The target is a phage tail assembly protein from Bacillota, or possibly one domain of it: MAYEQKKDTINGVDYTFQKVPPREWVKIRQRCKDKNGQALEEKLYDEILSHIVVTPKITMDDFEEVEDMEAVMEAAITFQCRRAETV

The starting design is a 68-residue minibinder: NEEEELEEMLDMVEEMMDELRKAEEKAMKKAGSPEDAKRIRREYYRPMRPLLFLLIELQDALDEAKNQ

Here is the predicted structure of the unmutated complex.
């Protein structure tokens, strides 16, 4: 029905995160691994900004500081990975 | 069992990440300049990043355990 969203303010910017369905999250993680099974961090971050960060619509190039980008990724991934309390 | 152990490990990692967030917020209140804030953010993202990827790995393992 309705998909779960969370709003957060990071360094003065208001973000809206939206969970992707569990199967889609598995697919994102799988396609962001190299042939050795190691995470392709740049690709993973692109996927998060494309699918989980609803607003603002930004790319990695829009961040001026790496630490700000990492804070957004931490918030988004933590929100996605938190286990649901209910079905 | 393995599923319960993985869930406990996930809880532990989330708690460690929460503690790092609290410590960063406390340090940020003492920041006296933009340069201090940038250094503090760097100091705390460094330990946070491995935990974040460990969280992802544990979720992968839990998903596989549930598919057994």

The site on the target is mostly helical. It has an acidic stretch (E65, E67, D68, E70 and E74), nonpolar residues including W25, L44, I77 and C81, and positive charges at R29, K33, R82 and R83. The binder's second helix supplies most of the contacts, while its first helix presents charged side chains to target E74, R82 and R83.

All structures and outcomes here are computed rather than measured, with each change in binding reflecting how a prediction model judges that variant's interface. Each variant is built on the best design so far, called the reference, and its substitutions carry forward only if it improves on that design.

## Variant 1: L52R

Binder L52, in the second helix, rests against target E74 and I77. Replacing it with arginine seems to hurt predicted binding, and the model cannot place the binder with confidence. Arginine could in principle pair with E74, but it probably suits the nonpolar I77 less well than leucine does.

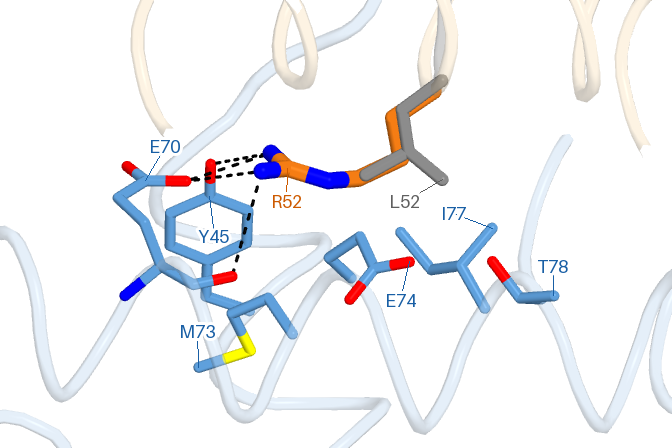
L52R, with the old side chain in gray, the new one in orange, and target residues including E74 and I77 in blue. The close-ups each come from a single predicted structure, whose polar contacts are dashed; some don't hold up in repeat predictions, and the text doesn't count them.

## Variant 2: E7D/M17N

In the first helix, binder E7 grazes target R83, and M17 only just reaches target E74 and T78. The likely effect of E7D/M17N is that predicted binding gets neither stronger nor weaker, so the pair is not kept. D7 gains a salt bridge and a backbone hydrogen bond to R83, while N17 stays peripheral. Binder R21 loses its hydrogen bond to T78, which may offset the gain.

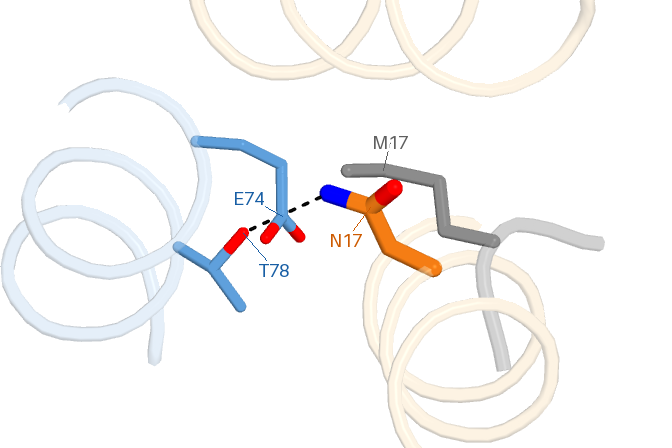
M17N beside target E74 and T78.

## Variant 3: L55F/I56P

Binder L55 lies against target C81, and its neighbor I56 against target R29 and I77. This pair of substitutions is predicted to weaken the interaction, and no reliable bound arrangement emerges. Proline is the natural suspect because it interrupts a helix's backbone hydrogen bonding, though neither change is tested alone.

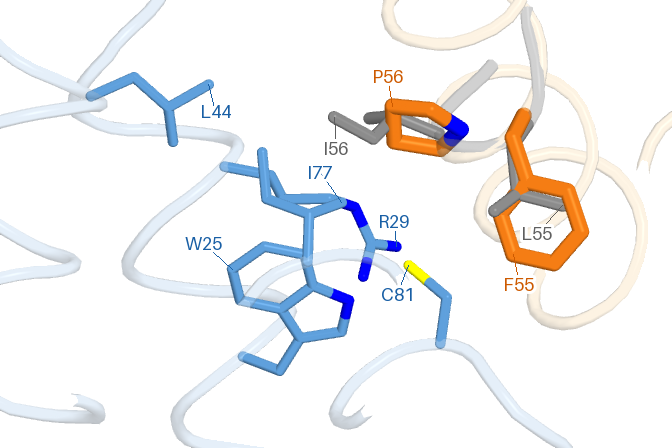
L55F/I56P laid onto the reference's pose, near target W25, R29, I77 and C81.

## Variant 4: L55Y

Here the leucine touching target C81 is the only residue replaced. The computed effect on binding is neutral, and the starting design remains the reference. Tyrosine keeps the C81 contact, suggesting there is room for a ring. Nearby, binder Q59 takes over from I56 in touching target R29, and binder F53 loses target L44.

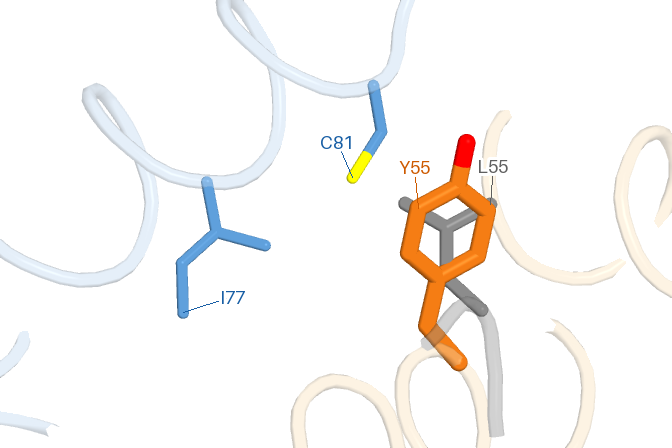
L55Y with target I77 and C81.

## Variant 5: D18K

Binder D18, in the first helix, forms a salt bridge with target R82. Reversing its charge seems not to matter for predicted binding. K18 finds no lasting partner, and binder R21 loses both its hydrogen bond to target T78 and its unfavorable closeness to R82. Either these changes balance or the original salt bridge contributes little.

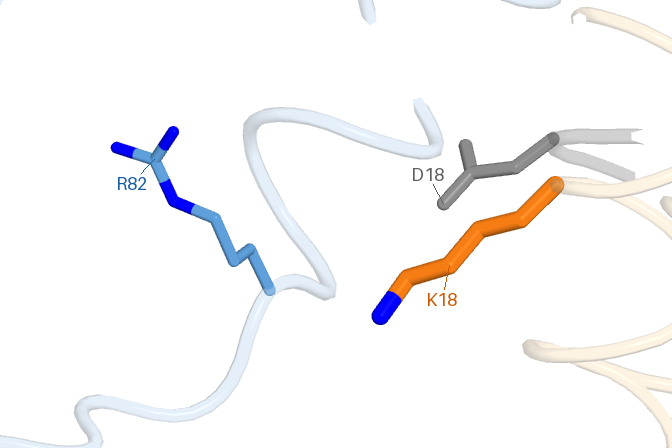
D18K next to target R82.

## Variant 6: K38M/L52F/F53Q

Binder K38 pairs with target E65, L52 touches target E74 and I77, and F53 sits against target A39, E41 and L44. With all three replaced, predicted binding gets much weaker, and the binder's placement becomes uncertain. Removing a charge pair while reshaping two nonpolar contacts may be too much, but the individual costs cannot be separated.

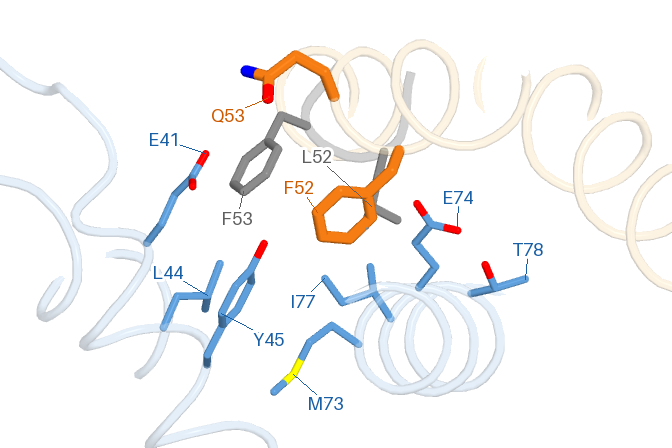
L52F and F53Q among target E41, L44, E74 and I77.

## Variant 7: E14Q/R41Y/L55A

Binder E14 pairs with target R82, and L55 touches target C81. Binder R41 hydrogen-bonds to target N11, leans on E67 and forms a salt bridge with D68. The thing to know about this variant is that it greatly weakens the modelled interaction, leaving no trustworthy pose. Two lost charge pairs and a much smaller side chain at position 55 could all contribute.

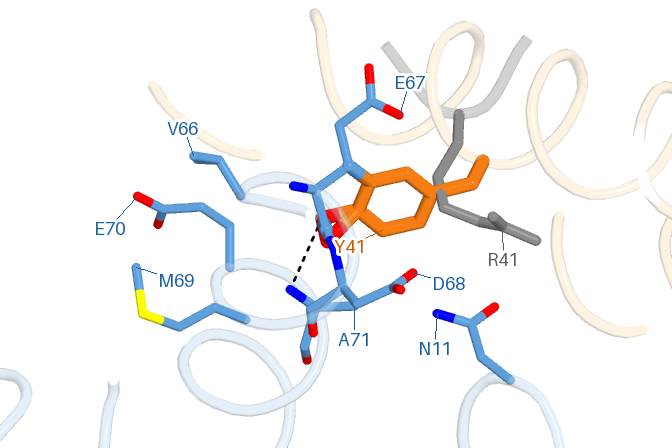
R41Y near target N11, E67 and D68.

## Variant 8: Y45H

Binder Y45, in the second helix, lies across target E67 and E70. The effect of histidine on predicted binding is neutral, so the reference is unchanged. H45 touches target A71 and hydrogen-bonds to E74, while binder R49 gains a hydrogen bond to the target's own Y45. This looks like an even trade of contacts.

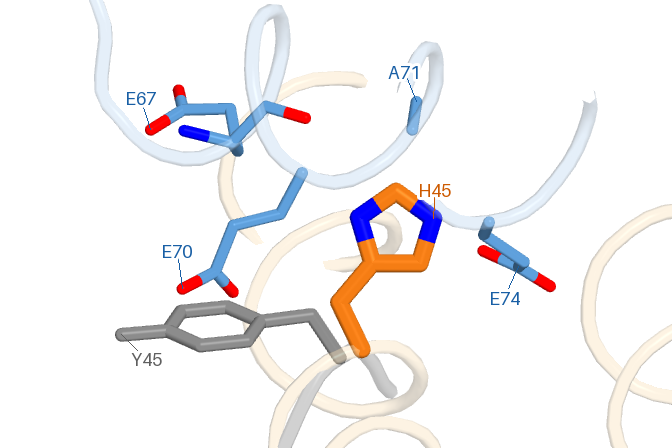
Y45H with target E67, E70, A71 and E74.

## Variant 9: Y45M/D60A

The same binder tyrosine, on target E67 and E70, now changes along with D60, which forms salt bridges with target R29 and K33. The pair seems to help predicted binding, and this variant becomes the reference.

M45 lies along target E70 and E74, and A60 still touches R29. Binder L10 and E14 pick up target R83, while the salt bridges from binder D18 to R82 and from binder D63 to R29 disappear. Flexible methionine may fit the carbon portions of the glutamates well, and alanine favors a helix more than aspartate does. Either could explain the gain.

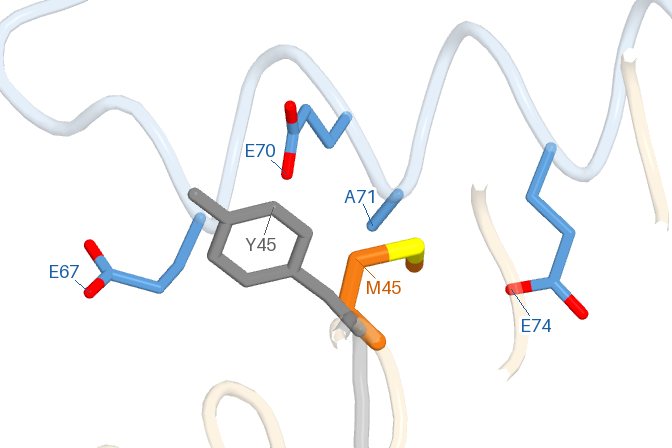
Y45M with target E67, E70, A71 and E74.

## Variant 10: L55Y

Binder L55 still touches target C81 in the new reference. This time, the likely effect of tyrosine is that predicted binding gets weaker, so leucine stays. Y55 keeps the contact and adds a hydrogen bond to the C81 backbone. Target R82 regains its salt bridge with binder D18 but is again close to binder R21. That repulsion may count against the variant, though the contacts give no clear explanation.

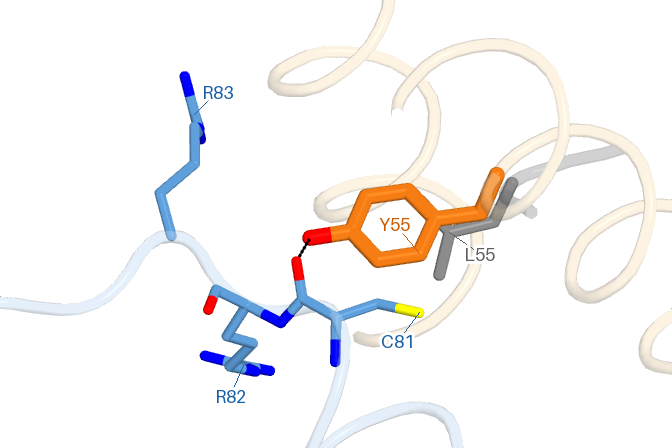
L55Y beside target C81, R82 and R83.

## Variant 11: L10E/R41L/M45R

Binder L10 rests on target R83, R41 engages target E67 and D68, and M45 covers target E70 and E74. Together the substitutions sharply weaken the predicted interaction, and the model finds no convincing complex. E10 and R45 look complementary in charge to their surroundings, but that may not make up for altered packing and the missing positive charge at position 41.

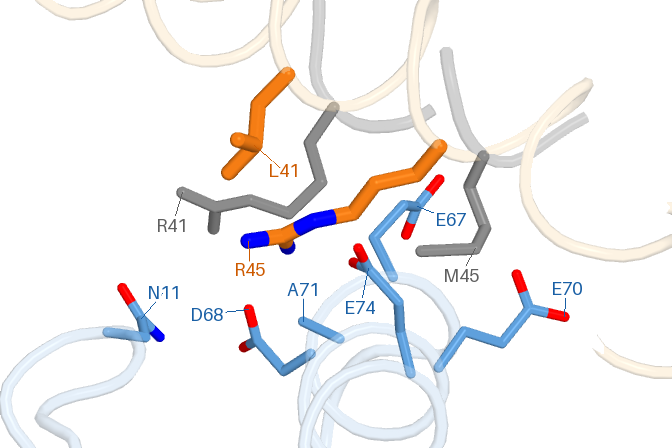
R41L and M45R near target E67, D68, E70 and E74.

## Variant 12: R41W/M48Q

Binder R41 touches target E67 and pairs with D68, while M48 lies against target E74. The computed effect of replacing both is strongly detrimental, with no dependable pose to inspect. A bulky, uncharged tryptophan may suit the acidic stretch poorly, and glutamine may be too polar to stand in for methionine.

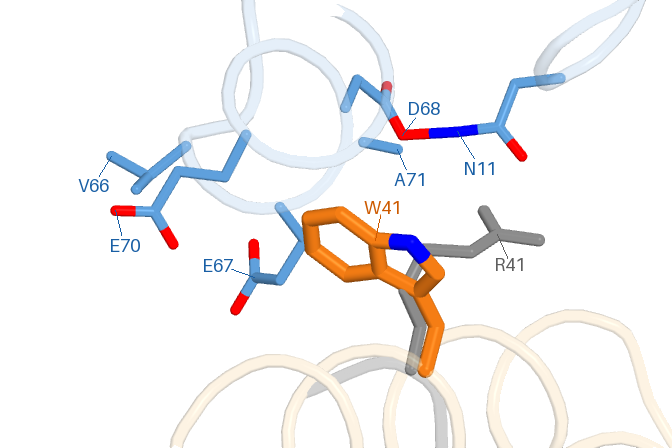
R41W laid onto the reference's pose, near target N11, E67 and D68.

## Variant 13: R41K/P47H/L55Y

Binder R41 contacts target E67 and D68, P47 sits in the second helix without a steady target contact, and L55 touches target C81. This combination seems to help predicted binding a great deal, and all three substitutions enter the reference.

K41 stays against E67 and hydrogen-bonds to target N11, without the D68 salt bridge. H47 has no regular partner on the target, and Y55 remains on C81. Elsewhere, binder E7 pairs with target R83, and binder Y44 touches and hydrogen-bonds to target E74. Binder M45 loses E74, and L52 loses target I77.

Lysine preserves the positive charge, and removing proline may steady the helix, but no single change can take the credit. L55Y alone is neutral or harmful in the earlier predictions, so it may simply be tolerated here.

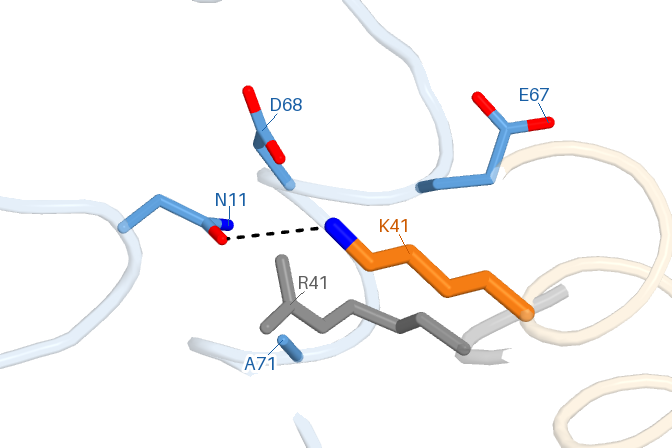
R41K with target N11, E67, D68 and A71.

## Variant 14: Y44R/M48H/Q59Y

Binder Y44 and M48 both contact target E74, and Q59 touches target C81. After these substitutions, binding is expected to get much weaker. The binder shifts: R44 only brushes target E67, H48 hydrogen-bonds to target E70 and E74, and Y59 lies on target C81 and R82. Binder L52 and F53 gain contacts, but E7 and L10 let go of target R83. The new contacts apparently do not repay what the shift costs.

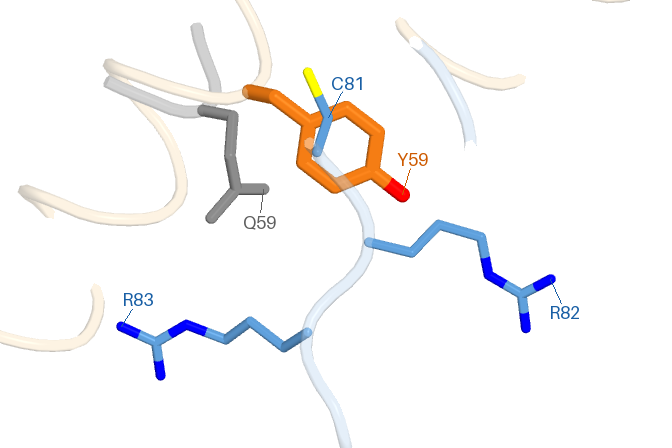
Q59Y beside target C81, R82 and R83.

## Variant 15: R21W/M48I/Q59N

Binder R21 forms a salt bridge with target E74 and a hydrogen bond with T78. Binder M48 also touches E74, and Q59 meets target C81. The trio greatly weakens the predicted interaction, and the binder has no well-defined position. Disturbing two partners of E74 at once is a plausible cause, although the shorter side chain at 59 may contribute.

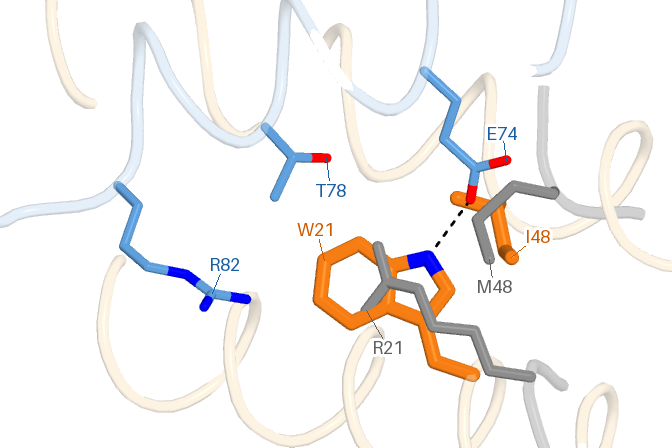
R21W and M48I near target E74, T78 and R82.

## Variant 16: Y44H

Binder Y44 both lies against target E74 and hydrogen-bonds to it. The effect of histidine on predicted binding is favorable, and Y44H is carried forward. H44 keeps the hydrogen bond without the packing, and binder L52 regains target I77. The smaller ring may let the helix settle more comfortably while still supplying a polar partner for E74.

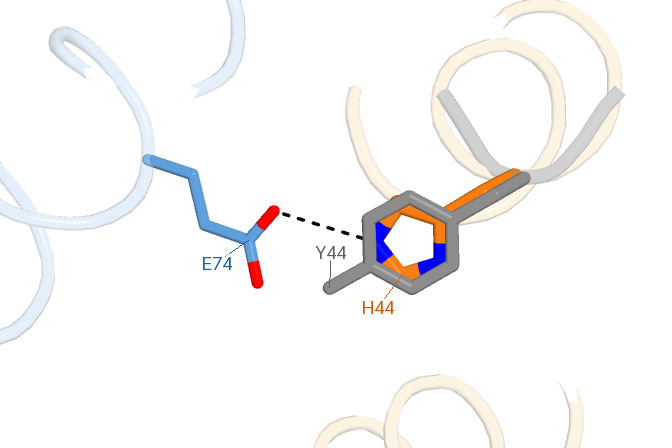
Y44H next to target E74.

## Variant 17: E7Q/E14K/R49D

Binder E7 and E14 form salt bridges with target R83, and binder R49 forms one with target E70. Changing all three seems to hurt predicted binding badly, and the model cannot settle on a complex. Electrostatics is the probable reason: one attraction is removed, and two are turned into potential repulsions.

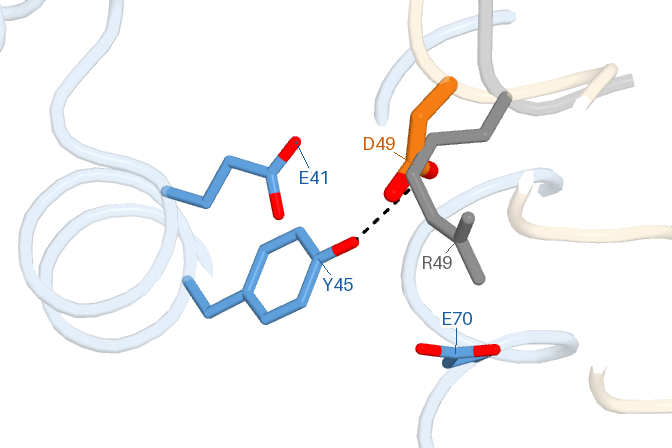
R49D with target E41, Y45 and E70.

## Variant 18: M48K

Binder M48, resting on target E74, is now replaced on its own. The likely effect is that predicted binding gets much weaker. K48 keeps the contact and forms a salt bridge with E74, and binder Y55 reaches target T78. However, binder R21 loses its bonds to E74 and T78, and H44 loses its hydrogen bond to E74. Lysine appears to displace the glutamate's existing partners, whereas methionine sits alongside them.

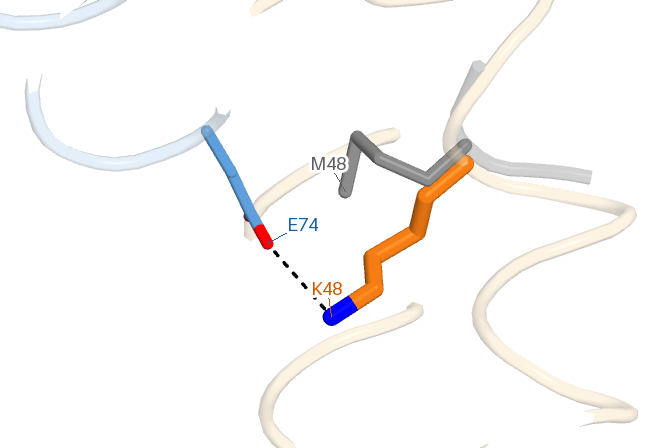
M48K next to target E74.

## Variant 19: L10I/M16E/K66L

Binder L10 touches target R83, while M16 and K66 make no sustained contact with the target. These substitutions weaken the modelled interaction and are not kept. I10 still touches R83, but binder E7 loses its salt bridge and backbone hydrogen bond there. Isoleucine's branching near the backbone may alter the local fit, or the other two changes may act through the binder's fold.

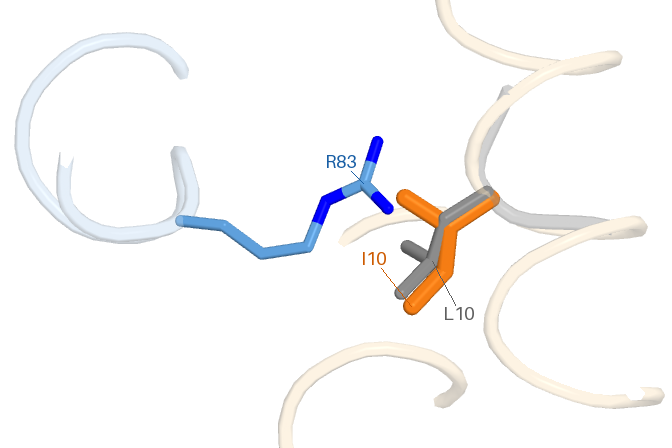
L10I beside target R83.

## The final design

The best design overall is variant 16: NEEEELEEMLDMVEEMMDELRKAEEKAMKKAGSPEDAKRIKREHMRHMRPLLFLYIELQAALDEAKNQ

It carries R41K/Y44H/Y45M/P47H/L55Y/D60A. Its predicted binding is far better than that of the starting design, and its interface is modelled with confidence.

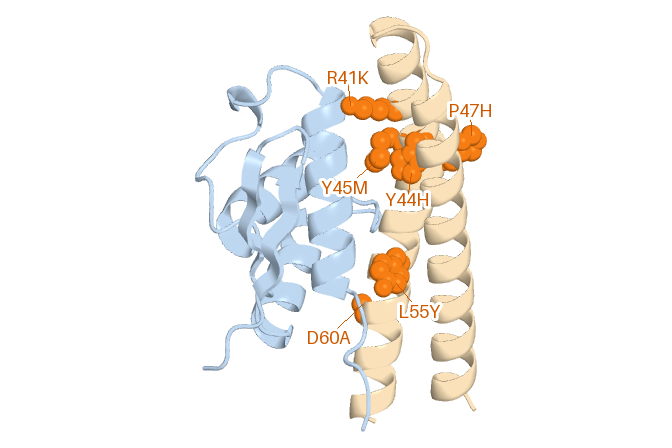
The whole final complex, with the target in pale blue, the binder in pale orange, and side chains that differ from the start as orange spheres.

## What this target wants from a binder

The predictions favor positive side chains along the target's acidic stretch: binder K38, K41, R42 and R49 facing target E65, E67 and E70. At binder position 41, lysine is part of a large gain, while tyrosine, leucine and tryptophan appear in large losses, always alongside other changes. Target R83 is best served by acidic residues at binder positions 7, 11 and 14, with L10 packed against it. The charge at binder position 18 seems dispensable, as do the salt bridges from position 60.

Around target E74, the favored arrangement is a salt bridge from binder R21, a hydrogen bond from H44 and nonpolar packing from M48. Single substitutions support histidine over tyrosine at 44 and methionine over lysine at 48. Every variant that replaces M48 is predicted to bind far worse.

The rest of the second helix supplies packing, with binder M45 on target E70, L52 and I56 on target I77, F53 on target A39 and L44, and Y55 on target C81. Position 55 can take leucine or tyrosine, depending on the surrounding sequence.

The predictions argue against arginine at binder position 52 and, less directly, against proline in the second helix and charge reversals facing target E70 or R83. They also disfavor adding a salt bridge where it would displace a target residue's existing partners.